# Side-chain requirements for an antibody against a DUF1659 protein

A site that mixes exposed hydrocarbon with charged groups poses a chemical problem: a binder must cover the former without stripping the latter of water and leaving them unpaired. The target, a DUF1659 domain-containing protein from *Schleiferilactobacillus*, presented such a surface across a helix, neighbouring strands and a loop.

Target sequence: MNKVWLSSSIAFTLENESYKDGELTRRFQNIAEDATPEDIQAVGNALKALHAGDVIADTILTTQSHIG

Starting antibody Fv: VH: EVQLVQSGAEVKKPGESLKISCKGSGYDFTYDSIGWVRQMPGKGLEWMGIIYPLGLDTRYSPSFQGQVTISADKSITTAYLQWSSLKASDTAMYYCARGEPELRSALDHWGQGTLVTVSS VL: DIVMTQTPLSSPVTLGQPASISCRSSQSLLRSDGSTLLYWLQQRPGQPPRLLIYEVSKRFSGVPDRFSGSGAGTDFTLKISRVEAEDVGVYYCMQKNKGLYTFGGGTKVEIK

Computed backbone of the complex, before any changes:
């Protein structure tokens, strides 16, 4: 069974008491196939740095592939 | 298959340190949270805190802030709960549970529990 | 902090009859997106808790359809349509708000 990568996207949930319902979701399209967890962590850390007190909580990596 | 396997039962004396573990398997540990829950003998469930492995961020219940340390090692897909100085009142069953973002952070899988007994 | 109050504390039920467990929160759990992060757990004697229901009414995989959840705002209910011997245990409601979970005090279901 052949699996061919097509696209990836990621959603970071930022938790902070200052946000409505205590959280804010930031979404990014066109994530590279070879992006590592370390790359994703670095982006999350950068987002966290923009607003004091943010926690990177739930993170969803969505990958779309063709199955032949 | 998702599994959370906790370290074995502990018998300790007051003042001793302890670190118990929760190893996750069958899923990508990096993206799902691990929470810790205390159940004192004959009592209900109490939320202690959570770790988000991607950035190793932690959140603690106010009742447990400063009382325990939650940590994780992503390379061995393991979360930890740690005391620097145990008290007799820490005698309880301790569970870890996975928070699943696709199920809106539901605690969908639970470890078998680690019984900690602290007595003189 | 959101307090979750369960009633009854104990629910003795005849085998094959329904059971109903109530959970009340100290403030509304309705989120701005219209969702509600309210969950139900079951703890059988000597076992770890297991997830039954998430998001008020959604059954987790492998949970029998005799379990159903309902409610909104501050009032939530777990129903077991026909109690079986394997349903004996303690049931907890749970909520998540601003990164913190809190549990109800538990309701013991037992066969009388």
């Amino acid at each position: 069974m052949n699996k061919v990568w097509l696209s990836s996207s990621i959603a970071f949930t930022l938790e902070n008491e200052s946000y409505k319902d205590g959280e804010l979701t930031r979404r990014f399209q066109n994530i590279a196939e070879d992006a590592t967890p370390e790359d994703i962590q670095a982006v999350g850390n950068a987002l966290k740095a923009l607003h004091a007190g943010d926690v990177i909580a739930d993170t969803i990596l969505t990958t779309q592939s063709h199955i032949g | 298959e998702v599994q959370l396997v906790q370290s074995g039962a502990e018998v300790k004396k007051p003042g001793e340190s302890l670190k118990i573990s929760c190893k996750g398997s069958g899923y990508d540990f990096t993206y799902d949270s691990i929470g810790w829950v205390r159940q004192m003998p004959g009592k209900g469930l109490e939320w202690m805190g959570i770790i988000y492995p991607l950035g190793l961020d932690t959140r603690y219940s106010p009742s447990f802030q400063g009382q325990v340390t939650i940590s994780a090692d992503k390379s061995i897909t393991t979360a930890y709960l740690q005391w620097s100085s145990l008290k007799a009142s820490d005698t309880a069953m301790y569970y870890c549970a996975r928070g699943e973002p696709e199920l809106r952070s539901a605690l969908d899988h639970w470890g078998q529990g680690t019984l900690v007994t602290v007595s003189s | 902090d959101i307090v979750m109050t369960q009633t009854p504390l104990s629910s003795p039920v005849t085998l094959g009859q329904p059971a109903s467990i109530s959970c009340r929160s100290s403030q509304s759990l309705l989120r701005s997106d219209g969702s509600t992060l309210l969950y139900w757990l079951q703890q059988r004697p000597g076992q770890p808790p297991r997830l039954l229901i998430y998001e008020v009414s959604k059954r987790f995989s492998g949970v029998p359809d005799r379990f159903s959840g309902s409610g909104a705002g501050t009032d939530f209910t777990l129903k077991i349509s026909r109690v079986e011997a394997e349903d004996v245990g303690v049931y907890y409601c749970m909520q998540k708000n601003k990164g913190l979970y809190t549990f109800g005090g538990g309701t013991k279901v037992e066969i009388k």

All structures and binding outcomes were computed rather than measured. Numbering is sequential along each chain; antibody residues are marked heavy or light, and all others belong to the target. Each mutant was made from, and compared with, the working design, the best one so far.

## The CDR3 loops and the acidic strands

The predicted outcome of light Gly99Ile was a loss of binding. The glycine had only grazed target Glu15, whereas isoleucine lay against Glu15 and Glu17. Heavy Arg59 gained hydrogen bonds to the target backbone, but heavy Tyr31 and heavy Tyr52 lost some packing. Hydrocarbon beside carboxylates may have been a poor exchange.

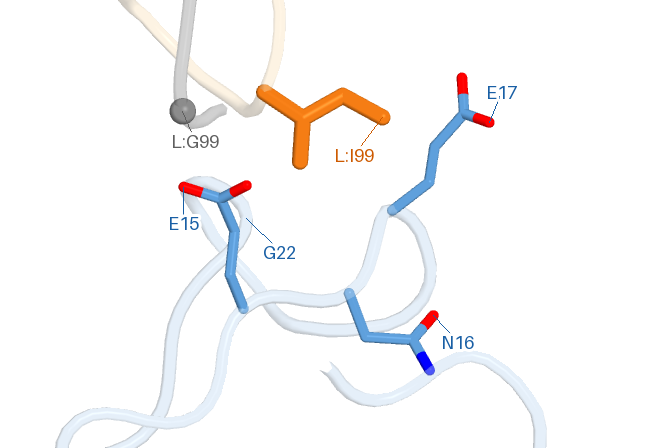
Light Gly99Ile near Glu15, Asn16, Glu17 and Gly22, with the old side chain gray, the new one orange and target residues blue. These views use one predicted model apiece and draw its polar contacts as dashes; the description keeps to bonds found in a majority of the models.

With heavy Ser105His, the modelled complex seemed far more loosely bound. The serine's hydrogen bond to Asp58 gave way to one with the backbone of Ala57, and packing on Phe12, Glu15 and Ile40 diminished despite new polar contacts elsewhere. The larger ring probably could not fit without shifting the interface.

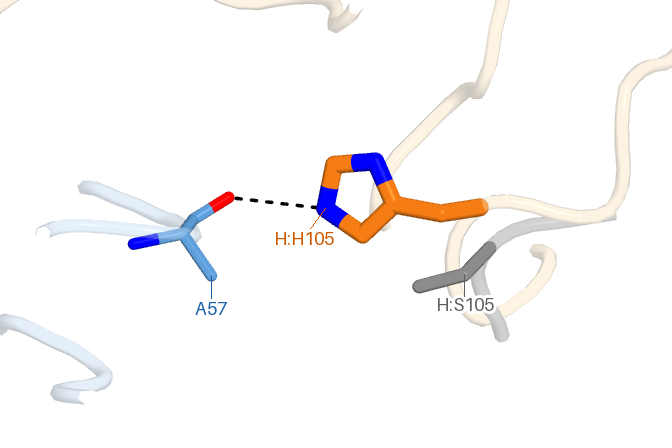
Heavy Ser105His beside target Ala57, with the old binder laid onto the new pose.

## CDR-H2, CDR-L1 and their neighbours

Heavy Asp57Ser + light Ser32Thr greatly decreased the predicted affinity. No reliable pose emerged, so the new contacts were unknown. Heavy Asp57 had formed a salt bridge with Lys48, which neutral serine could not reproduce, whereas threonine retained the hydroxyl that light Ser32 had offered Asp21. Charge loss was the likelier cause, although it was not isolated.

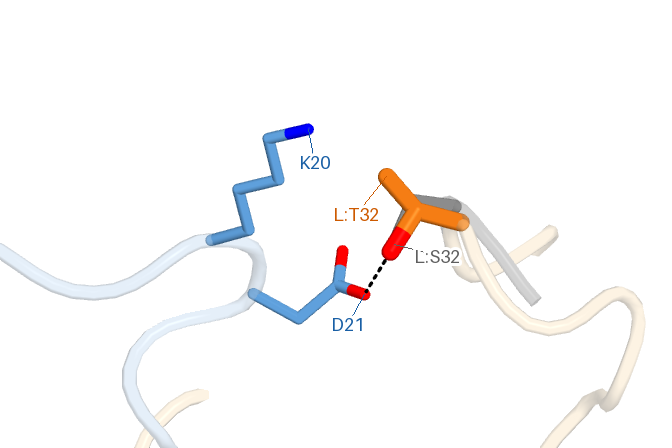
Light Ser32Thr beside target Lys20 and Asp21.

The heavy Thr30Leu + light Arg31Gln mutant showed much poorer computed binding and could not be placed with confidence. Heavy Thr30 had scarcely reached Pro37, while light Arg31 had rested on Asp21 and paired with Glu23. Removing a cation from this acidic region plausibly hurt, but the leucine may have contributed.

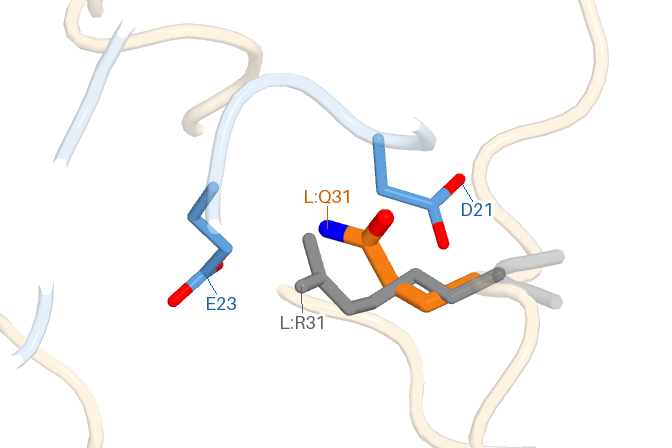
Light Arg31Gln beside target Asp21 and Glu23.

The binder with heavy Tyr52Val + heavy Asp57Phe + light Lys98Arg was predicted to be far weaker than the working design, and its orientation was uncertain. The tyrosine had hydrogen-bonded to Glu15 and covered Val55, Ile56 and Ala57; the lysine had touched Gly22. Losing both the phenol and the acidic partner of Lys48 probably mattered more than exchanging cations.

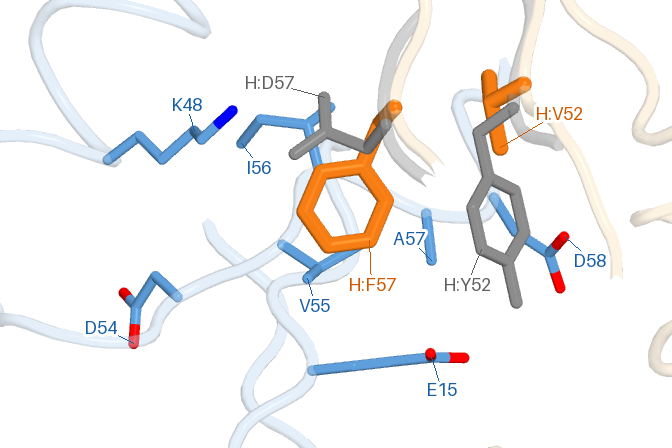
Heavy Tyr52Val + heavy Asp57Phe, laid onto the earlier design's pose, near target Glu15, Lys48 and Val55 to Asp58.

For heavy Tyr31Gln + heavy Arg59His + light Ser32Tyr, the prediction read as a loss in affinity. Glutamine gave up packing on Ile40 and Thr59, and histidine lost the salt bridge to Glu15. Light Tyr32 kept the backbone hydrogen bond to Asp21 but not the side-chain one. Any of these losses could have contributed.

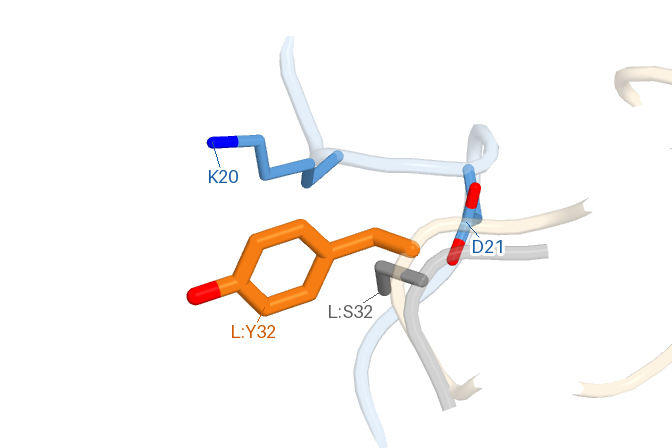
Light Ser32Tyr beside target Lys20 and Asp21.

The computed outcome of heavy Gly55Leu + light Arg31Lys + light Ser32Thr was a gain in binding, and this mutant became the working design. Where glycine had merely brushed Gln41, leucine packed against Gln41, Gly44 and Asn45 of the helix and strand residue Ile56, although heavy Lys74 lost its hydrogen bond to Gln41. Light Lys31 preserved the bridge to Glu23, and light Thr32 the hydrogen bonds to Asp21. Filling space beside the helix while conserving polar partners was a plausible explanation, but no replacement could be credited alone.

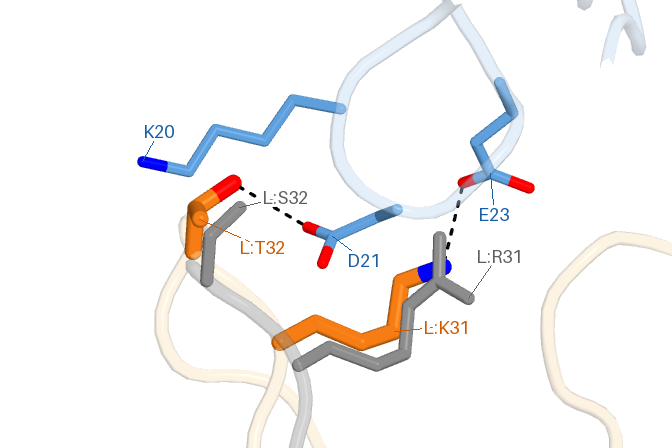
Light Arg31Lys + light Ser32Thr beside target Lys20, Asp21 and Glu23.

## CDR-L3 and the paired carboxylates

With light Lys96Arg, the modelled complex seemed more tightly bound, and the replacement was kept. Both residues bridged Glu15 and Asp58, so the contacts alone did not explain the gain. Arginine's broad guanidinium group may have spanned the carboxylates with better geometry.

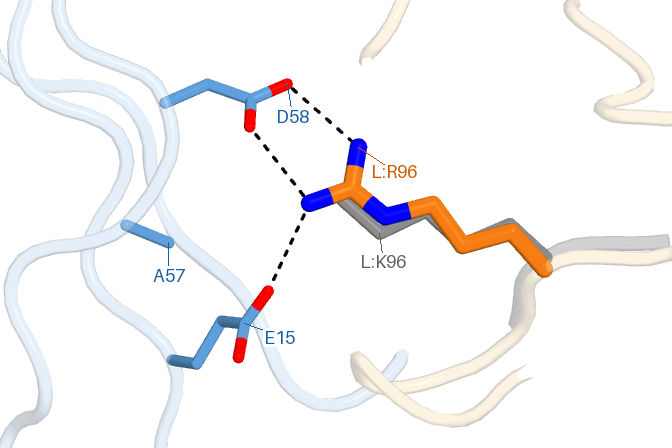
Light Lys96Arg beside target Glu15, Ala57 and Asp58.

## The heavy-chain face and its light-chain flank

Heavy Tyr31Trp + heavy Leu55Gln + heavy Arg59Tyr sharply decreased the expected affinity. Tryptophan reached additionally to Pro37 and Leu61. Glutamine hydrogen-bonded to the Gln41 backbone but left Gly44 and Asn45, and tyrosine forfeited the bridge to Glu15. Wider aromatic contact apparently could not offset the lost charge pairing and helix coverage.

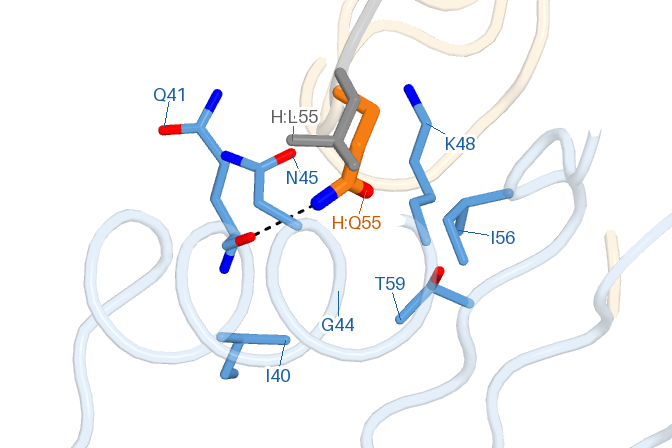
Heavy Leu55Gln near target Gln41, Gly44, Asn45 and Ile56.

The heavy Pro53Met + heavy Leu103Ile mutant showed better predicted binding, and both replacements were carried forward. Neither position made persistent contact with the target before or after, although heavy Tyr31 gained packing on Leu61. The effect was presumably indirect, perhaps through loop conformation.

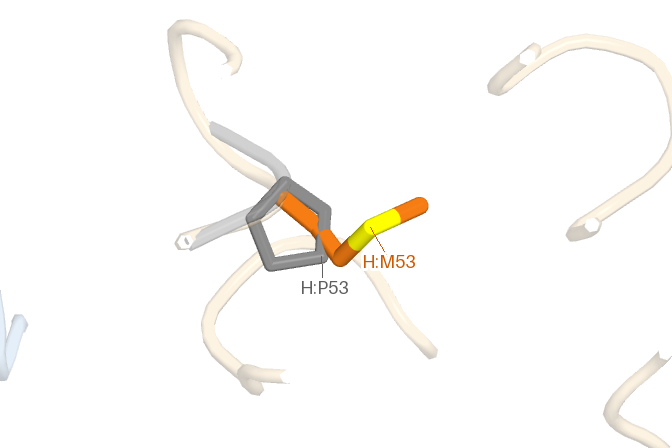
Heavy Pro53Met, with no target residue close enough to be drawn.

The binder with heavy Tyr52Arg was computed to be much weaker than the working design. Arginine turned the hydrogen bond with Glu15 into a salt bridge and still touched Ala57, but abandoned Val55 and Ile56; neighbouring packing also receded. This suggested that an aromatic ring over the nonpolar strand was worth more than another cation at an already paired glutamate.

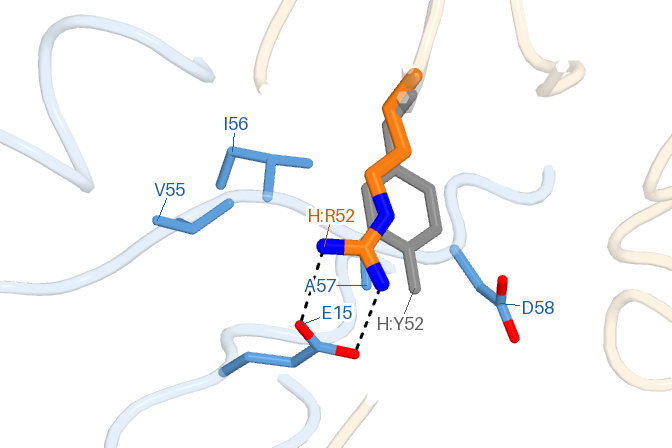
Heavy Tyr52Arg beside target Glu15 and Val55 to Asp58.

For heavy Leu55Ile + heavy Glu102Gly + light Lys31Arg, the modelling pointed to a loss in affinity. Isoleucine and arginine kept their predecessors' partners, but glycine nearly lost touch with Ile60. Despite gains elsewhere, heavy Leu54 lost its backbone hydrogen bond to Gln41, and heavy Arg104 its bridge to Glu23. A more flexible CDR-H3 or branching near the CDR-H2 backbone may have been responsible.

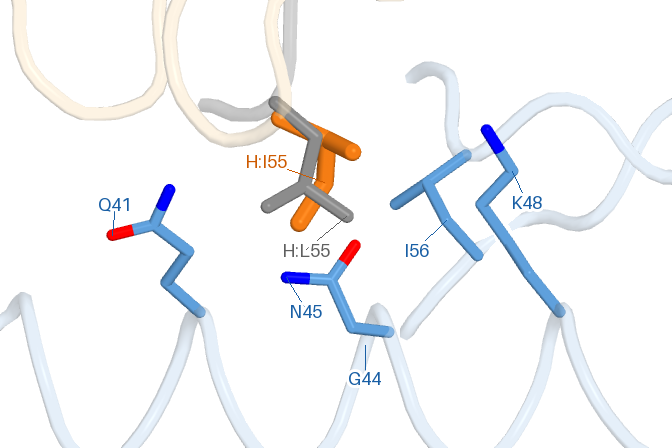
Heavy Leu55Ile near target Gln41, Gly44, Asn45 and Ile56.

The predicted outcome of heavy Asp57Trp + light Lys98Ser was a large loss of binding, with no dependable pose. The aspartate had engaged Lys48, Val55 and the Ile56 backbone, and the lysine had lain against Asp21 and Gly22. Every mutant lacking heavy Asp57 fared similarly, implicating its carboxylate, although it was never replaced alone.

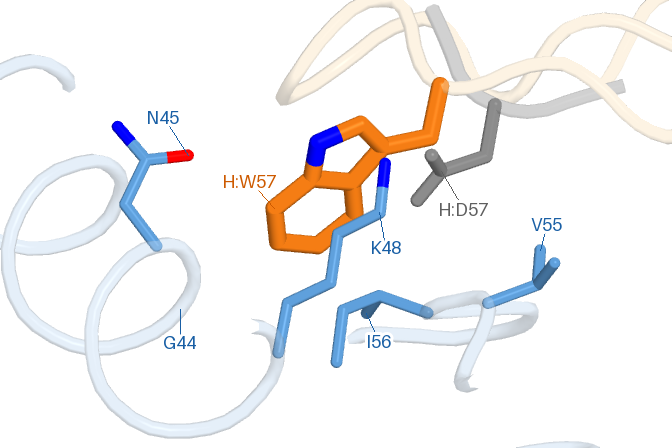
Heavy Asp57Trp near target Lys48, Val55 and Ile56.

With heavy Thr30Ser + heavy Leu55Phe + heavy Arg59Glu, the computed complex seemed far looser and adopted a different pose. Serine lost the faint contact with Pro37, and phenylalanine met Tyr19 instead of the helix. Glutamate lay near the like-charged Asp21, whereas arginine had paired with Glu15. Charge reversal, perhaps with the added bulk, probably disfavoured the original arrangement.

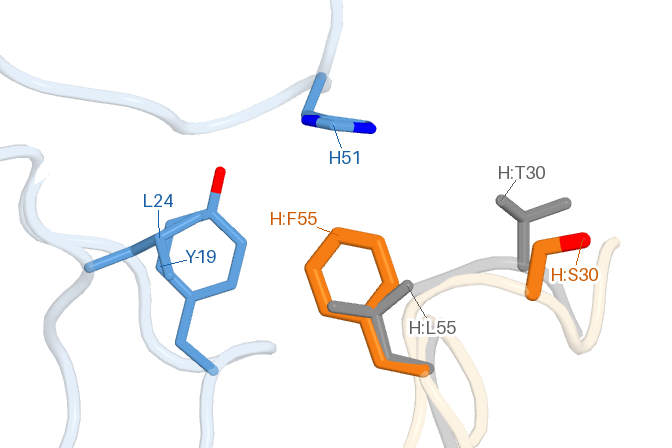
Heavy Thr30Ser + heavy Leu55Phe with target Tyr19, Leu24 and His51, the old binder laid onto the new pose.

Heavy Leu54Phe + light Thr32Ile decreased the predicted affinity. Phenylalanine retained Ile40 and Gln41 but lost Phe12 and Thr59, suggesting that the rigid ring fitted poorly between helix and strands. Isoleucine, lacking a hydroxyl, lost the side-chain hydrogen bond to Asp21. Heavy Tyr31 and heavy Tyr52 also shed packing.

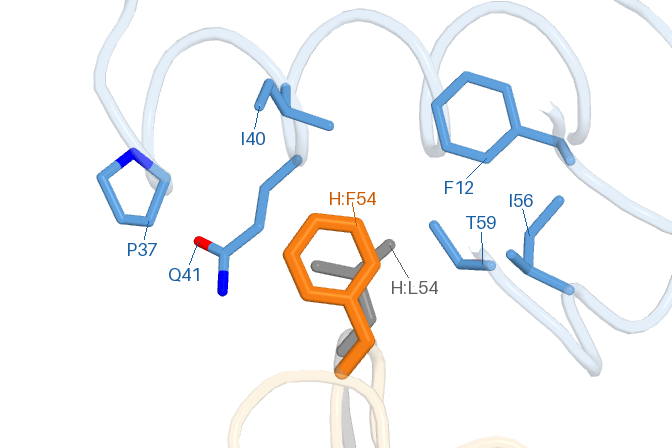
Heavy Leu54Phe near target Phe12, Ile40, Gln41 and Thr59.

## The interface as a whole

The best design combined heavy Pro53Met + Gly55Leu + Leu103Ile with light Arg31Lys + Ser32Thr + Lys96Arg. It had a confidently modelled interface and was predicted to bind far better than the starting antibody.

Final sequence: VH: EVQLVQSGAEVKKPGESLKISCKGSGYDFTYDSIGWVRQMPGKGLEWMGIIYMLLLDTRYSPSFQGQVTISADKSITTAYLQWSSLKASDTAMYYCARGEPEIRSALDHWGQGTLVTVSS VL: DIVMTQTPLSSPVTLGQPASISCRSSQSLLKTDGSTLLYWLQQRPGQPPRLLIYEVSKRFSGVPDRFSGSGAGTDFTLKISRVEAEDVGVYYCMQRNKGLYTFGGGTKVEIK

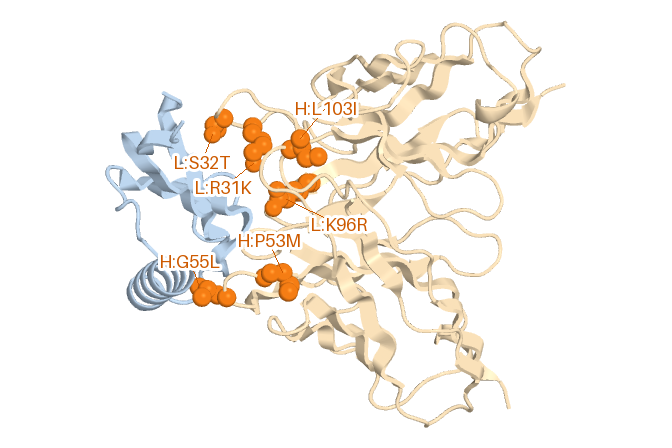
The final complex, with the target pale blue, the binder pale orange and side chains that differ from the start as orange spheres.

On the helix and adjoining strands, the predictions favoured tyrosines at heavy 31 and 52 and leucines at heavy 54 and 55. Around these they favoured complementary charges: heavy Asp57 for Lys48, heavy Arg59 for Glu15, light Arg96 for Glu15 and Asp58, and a cation at light 31 for Glu23. Small hydroxyl side chains suited heavy 105 and light 32, facing Asp58 and Asp21 respectively. The predictions argued against removing or reversing those charges, enlarging light Gly99 or heavy Ser105, or placing phenylalanine at heavy 54 or 55. Only the preferences at heavy 52 and 105 and light 96 and 99 rested on single replacements; the rest were inferred from combinations.